Fitting a nanobody to a loop of YcfA

A proline stood out at the chosen site on YcfA, in a loop between a pair of asparagines and an arginine, with a helix nearby. A script made changes to a nanobody against this site, always starting from the current lead. Every structure and outcome here reflected a model's prediction of the interface, not a laboratory measurement.

Target: MKSISGKEFAKILEQNGWQLLRINGSHHIYGKPNNPARISVPIHGNQALKPGLLRYFLKVANLTDNDL

Starting nanobody: QVQLQESGGGLVQAGGSLRLSCAASGSISSFNAVGWYRQAPGKEREFVAAIILDDFTDYADSVKGRFTISRDNAKNTVYLQMNSLKPEDTAVYYCAVQGRRGRSNVYWGQGTQVTVSS

The predicted pose of the binder on its target:
């Protein structure tokens, strides 16, 4: 699986219709209109997301490695 | 196709409590997210609460500390415990789920009326 930062993933979410709802500490909370799903992205500069967390986010966002 | 049926609505006095239930025809553990929305007359439908993959819960600011979302995977049921109800909580409450990976759709229930009298 491709390694990307929280900042890079947040940009991918925005490109796929997810919107920043709020920031809580280092976490940027994304949602999509009329969708109960939420994605809490930790953003620490250019630090890469842990692979397990990225897999989890891809599942919730209905995205795959091909979207990265 | 997923079918959702809400129940537990009704008339309650301000300060009171209600517990809403949402029974799903499919396994709730197979959904990415389950949640509640509400719509008051003449207003847009608004987010209330959600659980994401049993890992994360989110609440609208207007209900934090008063409402609690939970789920029972064995009963395929999502709950919304509503405490300290206010007249402004009056709305039709809808259960919503985000579907399976790959072909995700959002499915909605028919709604249950909650009326909070002063």
């Amino acid at each position: 699986m491709k390694s990307i930062s929280g900042k890079e993933f947040a940009k991918i979410l925005e490109q796929n219709g997810w919107q920043l709802l709020r920031i809580n500490g280092s976490h940027h909370i994304y949602g999509k209109p009329n969708n109960p799903a939420r994605i809490s992205v930790p953003i620490h500069g250019n630090q890469a997301l842990k692979p397990g967390l990225l897999r989890y986010f891809l599942k919730v966002a209905n995205l795959t490695d091909n979207d990265l | 196709q997923v079918q959702l049926q809400e129940s537990g609505g009704g008339l309650v006095q301000a300060g009171g409590s209600l517990r809403l239930s949402c029974a799903a025809s499919g396994s709730i553990s197979s959904f990415n997210a389950v949640g509640w929305y509400r719509q008051a007359p003449g207003k847009e439908r608004e987010f209330v609460a959600a659980i994401i993959l049993d890992d994360f819960t989110d609440y609208a600011d207007s209900v934090k500390g008063r409402f609690t979302i939970s789920r029972d995977n064995a009963k395929n049921t999502v709950y919304l415990q509503m405490n300290s109800l206010k007249p402004e909580d009056t709305a039709v409450y809808y259960c919503a789920v985000q579907g399976r990976r790959g072909r995700s759709n959002v499915y909605w229930g028919q709604g249950t009326q909650v009326t909070v009298s002063s």

Numbering ran sequentially along each chain, without an antibody scheme. The nanobody's CDR1, CDR2, CDR3 and framework all met the target's loop from N34 to R38, while its CDRs also reached the helix bearing Y56, K59 and V60.

The first mutant, A50→F in CDR2, scored far below the starting design. The alanine had rested against the target's P36, and with phenylalanine the model found no convincing complex. The ring probably needed more room than the proline left.

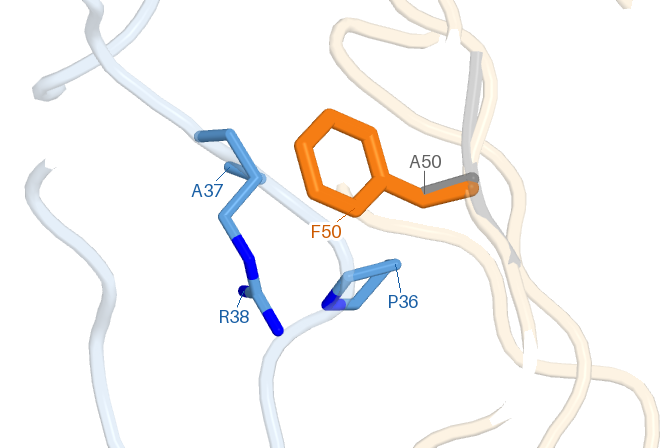
A50→F overlaid on the earlier pose near target P36, A37 and R38, with the old side chain gray, the new one orange and target residues blue. Dashes in these pictures mark polar contacts in a single prediction; the description keeps to bonds found in a majority of the models.

Combining I52→E and D58→W in CDR2 brought a large predicted loss. I52 had lain against target A37, R38 and V60, and D58 had formed salt bridges with target R22 and R38. No reliable pose remained. Burying a carboxylate or crowding the arginines could each have been responsible.

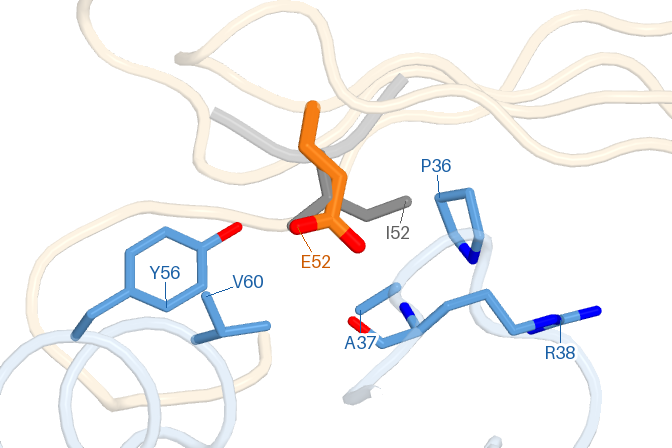
I52→E overlaid on the earlier pose near target A37, R38 and V60.

A33→I in CDR1 underperformed badly in silico. Alanine had fitted against target P36 and A37, whereas the mutant could not be placed with confidence. Its branched side chain was probably too bulky for so close a contact.

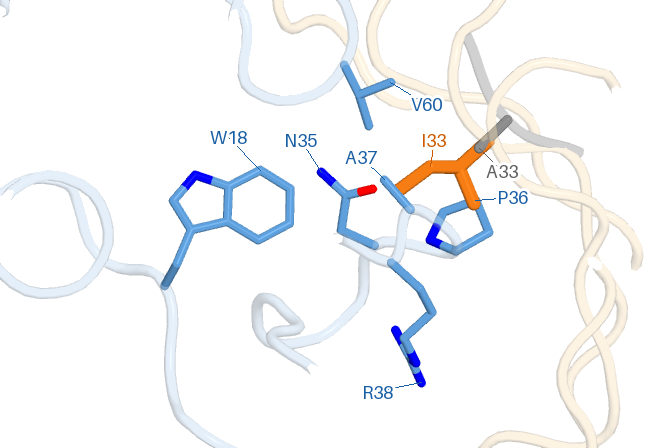
A33→I overlaid on the earlier pose near target P36 and A37.

With D58→N, the design scored far below the lead. Asparagine kept aspartate's size but lacked the charge that had paired with target R22 and R38, and the pose became uncertain. This lead may have relied on that pairing, although one substitution could not establish a general need for an acid.

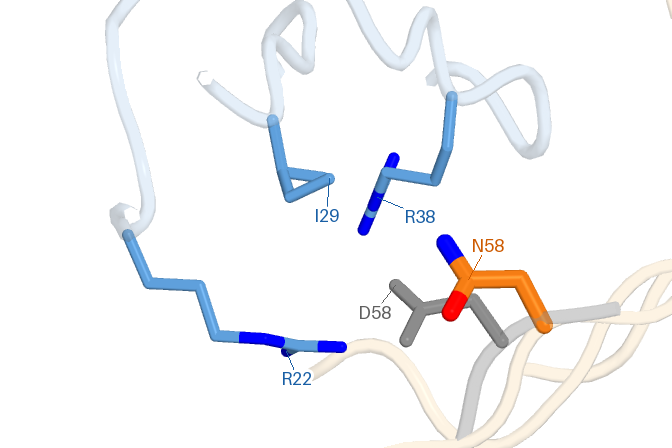
D58→N beside target R22, I29 and R38.

The CDR1 pair N32→H and G35→S produced a steep predicted loss. N32 had hydrogen-bonded to the target's N62 and K59 backbone while touching V60; G35 had only grazed target P36. Both replacements were larger, but without a dependable pose neither could be singled out.

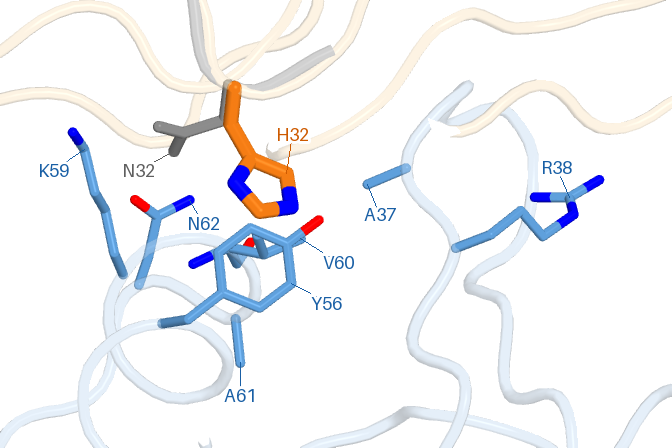
N32→H overlaid on the earlier pose near target K59, V60 and N62.

G35→A together with V106→I in CDR3 scored plainly below the lead. Alanine now pressed on target P36, and isoleucine met target N35 and P36 as valine had. The binder's F56 gained target I29, and a hydrogen bond to the target's K59 backbone passed from binder N32 to S104. However, binder A50 lost P36 and I52 lost A37, suggesting that the added bulk shifted the loop's seating.

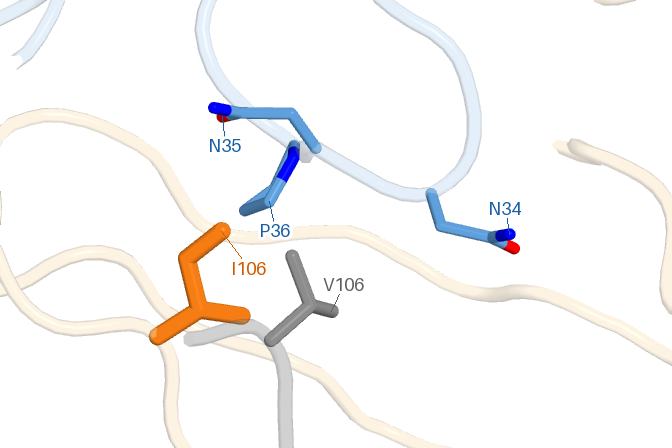
V106→I beside target N34, N35 and P36.

A mutant carrying A50→W and D58→Y underperformed by a wide margin. Large aromatics replaced both the small contact with target P36 and the salt bridges to target R22 and R38, leaving no trustworthy pose. Crowding at position 50 would have matched the phenylalanine result, though tyrosine's share was unknown.

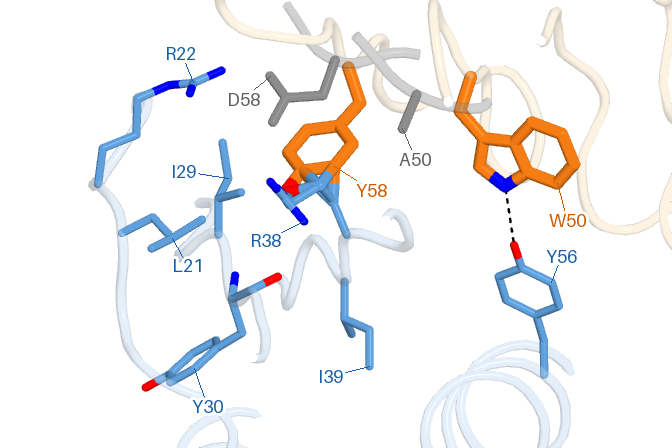
D58→Y and A50→W with target residues including R22, I29 and R38.

N32→Y alone gave a large predicted loss. The model could no longer settle on a complex. A tyrosine ring was probably unable to reproduce the compact amide's hydrogen bonds to target K59 and N62.

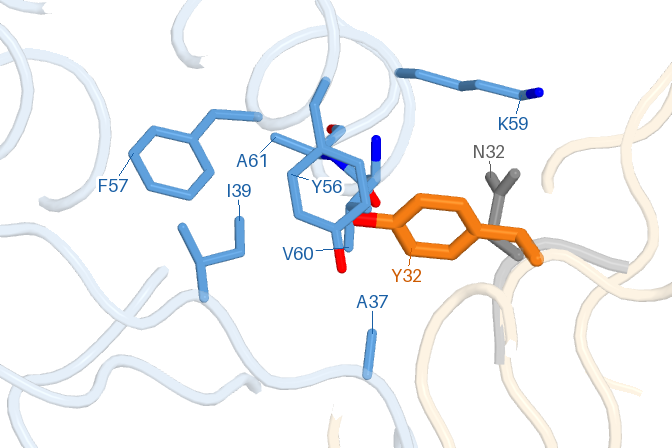
N32→Y overlaid on the earlier pose near target Y56, K59 and V60.

The CDR2 changes F56→G and D58→A scored far below the lead. Both original side chains had lain against target R38, and trimming them removed an aromatic surface and the salt bridges together. No credible pose emerged, perhaps because too little remained to hold the arginine.

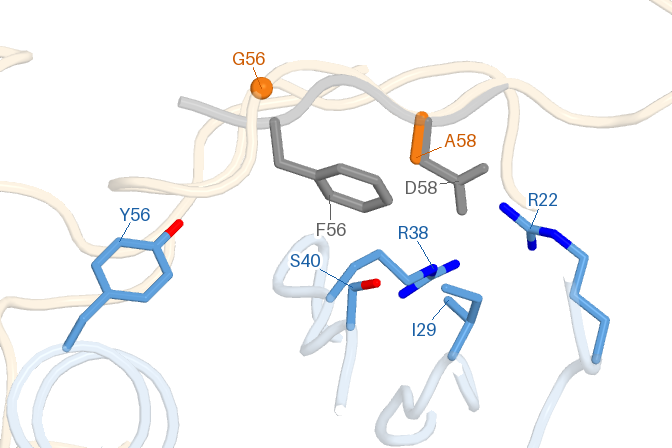
D58→A and F56→G overlaid on the earlier pose near target R22 and R38.

For G35→Y, the prediction was a heavy loss. Glycine had scarcely touched target P36, yet tyrosine left the docking unresolved. That faint contact may have marked a space too tight for a side chain.

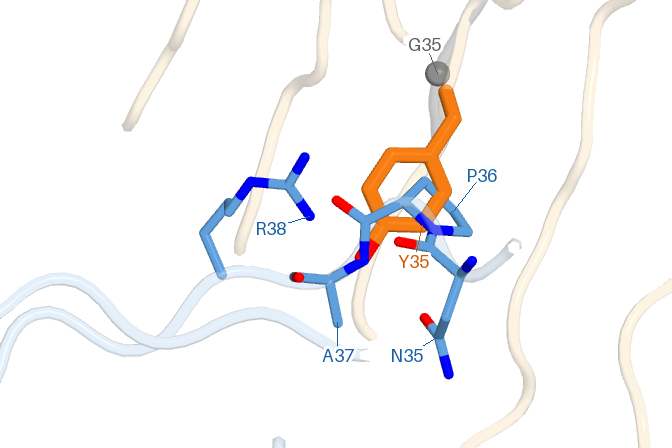
G35→Y overlaid on the earlier pose near target N35, P36 and A37.

F56→W with R101→G in CDR3 outperformed the starting design in silico and became the current lead. Phenylalanine had touched only target R38, while tryptophan also spread onto I29 and S40 in the strands. Position 101 merely brushed the target, at N62 before and K59 afterward. Binder N32 lost its bond to K59, and I52 lost A37 and V60. The broader ring was a plausible source of the gain, but so was removing a positive charge near a basic surface.

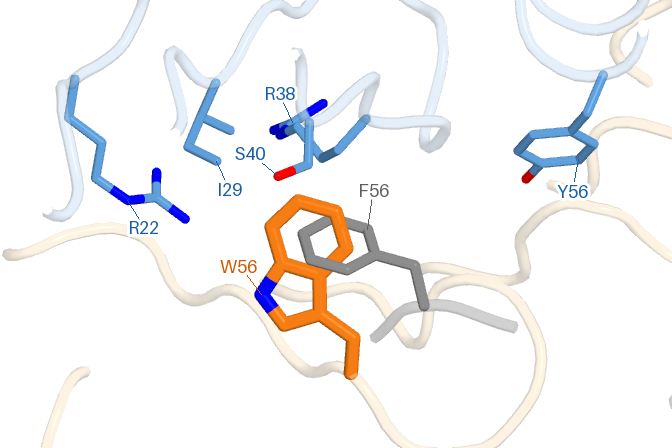
F56→W beside target I29, R38 and S40.

V34→M in CDR1 and S104→D in CDR3 yielded a predicted gain, and both were carried forward. Position 34 still only skimmed target P36. Aspartate gave up serine's hydrogen bond to the target's K59 backbone and found no steady partner, while the backbone of binder G102 bonded to target N62. These contacts explained little, though a negative charge may have suited the basic target.

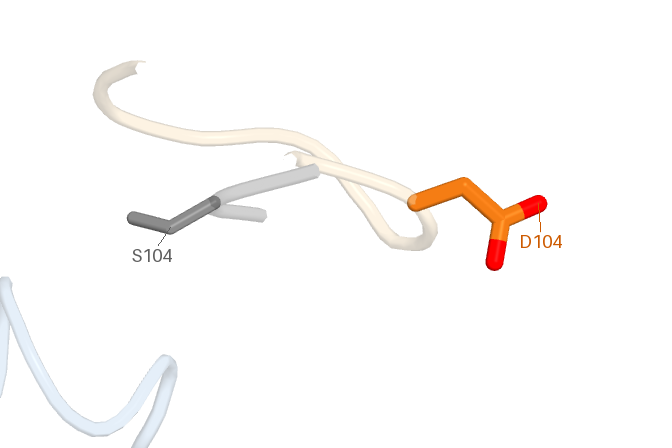
S104→D with the old binder laid onto the new pose and no target residue close enough to draw.

V106→K scored far below the current lead. Lysine touched target N35 just as valine did in this lead, but the bond between binder G102 and target N62 disappeared. The modest contact change hardly accounted for the loss; the added positive charge may have been unwelcome.

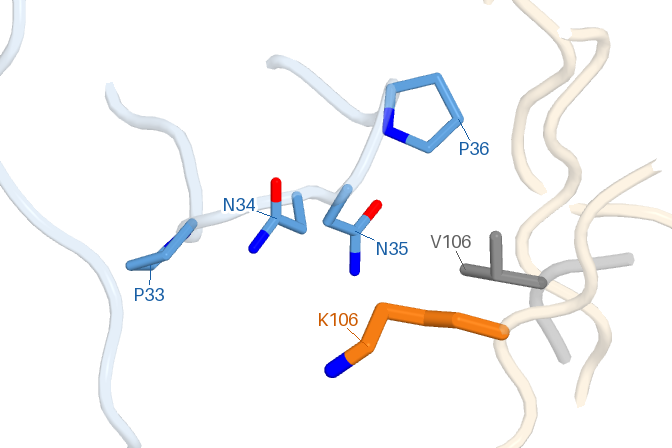
V106→K beside target N34, N35 and P36.

The reversion M34→V scored level with the lead, so methionine stayed. Either residue barely reached target P36. Binder N32 regained its bonds to target K59 and N62, and binder Y37 gained packing on N35, while W56 lost I29. The tie suggested that S104→D had supplied the earlier gain.

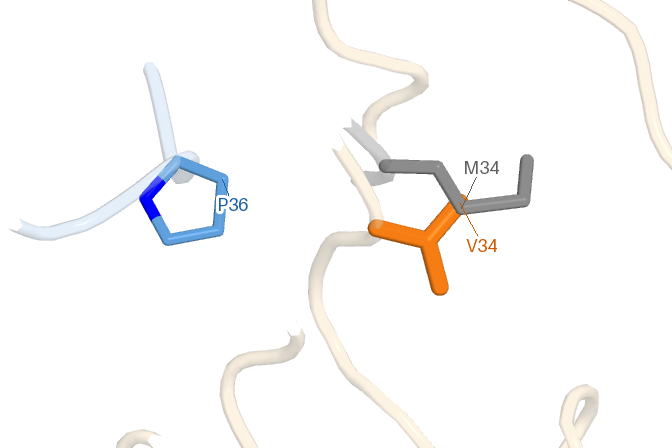
M34→V beside target P36.

G35→N underperformed sharply in silico. Glycine's slight contact with target P36 gave way to an unreliable pose. Every mutant with a side chain here had lost ground, consistent with a lack of room beside the proline.

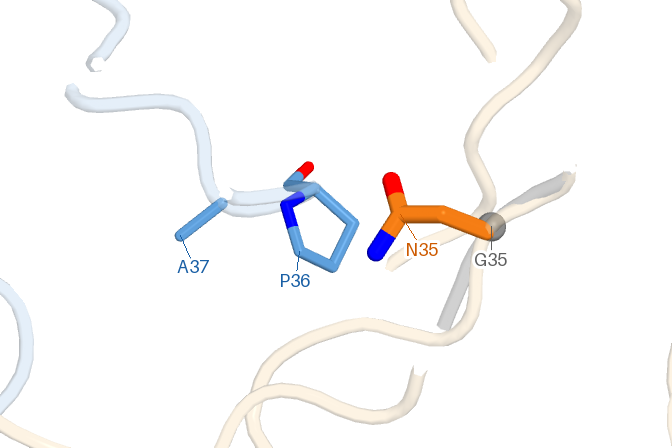
G35→N overlaid on the earlier pose near target P36 and A37.

I52→M scored above the lead and replaced it. Isoleucine had by then retained only target R38, whereas methionine also reached A37 and V60, although binder L53 lost target Y56. The longer, flexible side chain apparently bridged loop and helix better.

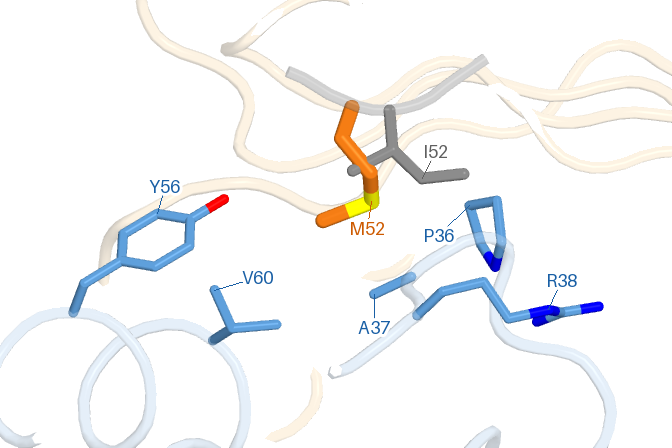
I52→M beside target A37, R38 and V60.

D58→P gave a predicted gain and was kept. Proline gave up the salt bridges to target R22 and R38 but still lay against R38. Binder N32 gained packing on target K59, Y37 on N35 and F47 on P36, while A50 lost P36. An acid was therefore dispensable in this lead. Proline may have stiffened the backbone as asparagine could not, though the two were tested in different backgrounds.

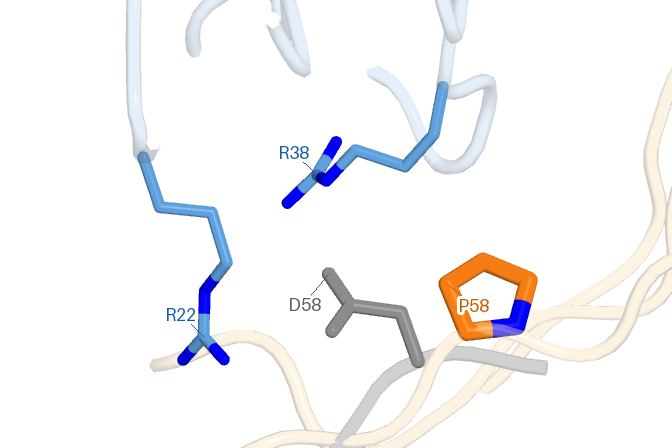
D58→P beside target R22 and R38.

This mutant was the best overall and scored far above the start, with a confidently predicted interface. It carried V34→M, I52→M, F56→W, D58→P, R101→G and S104→D.

Final nanobody: QVQLQESGGGLVQAGGSLRLSCAASGSISSFNAMGWYRQAPGKEREFVAAIMLDDWTPYADSVKGRFTISRDNAKNTVYLQMNSLKPEDTAVYYCAVQGRGGRDNVYWGQGTQVTVSS

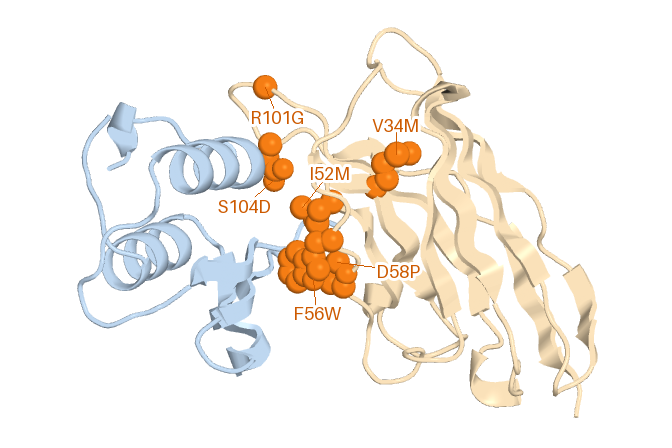
The final complex, with the target pale blue, the binder pale orange and the changed side chains as orange spheres.

Overall, the predictions favored a snug seat for the target's P36, with binder A33, G35 and A50 kept small and Y37, F47, V106 and W108 lining the loop. Around target R38 they favored packing from a flexible hydrophobic M52, a broad aromatic W56 and a compact P58. At the helix, the amides of binder N32 and Q98 bonded to the backbone of target K59 and V60. Acids complemented the basic rim, where binder D61 finally paired with target R22 and D104 with target K32. The changes to avoid, by these predictions, were added bulk beside the proline, a ring at binder position 32, lysine at 106, and removing the acid at 58 without compensating packing or rigidity.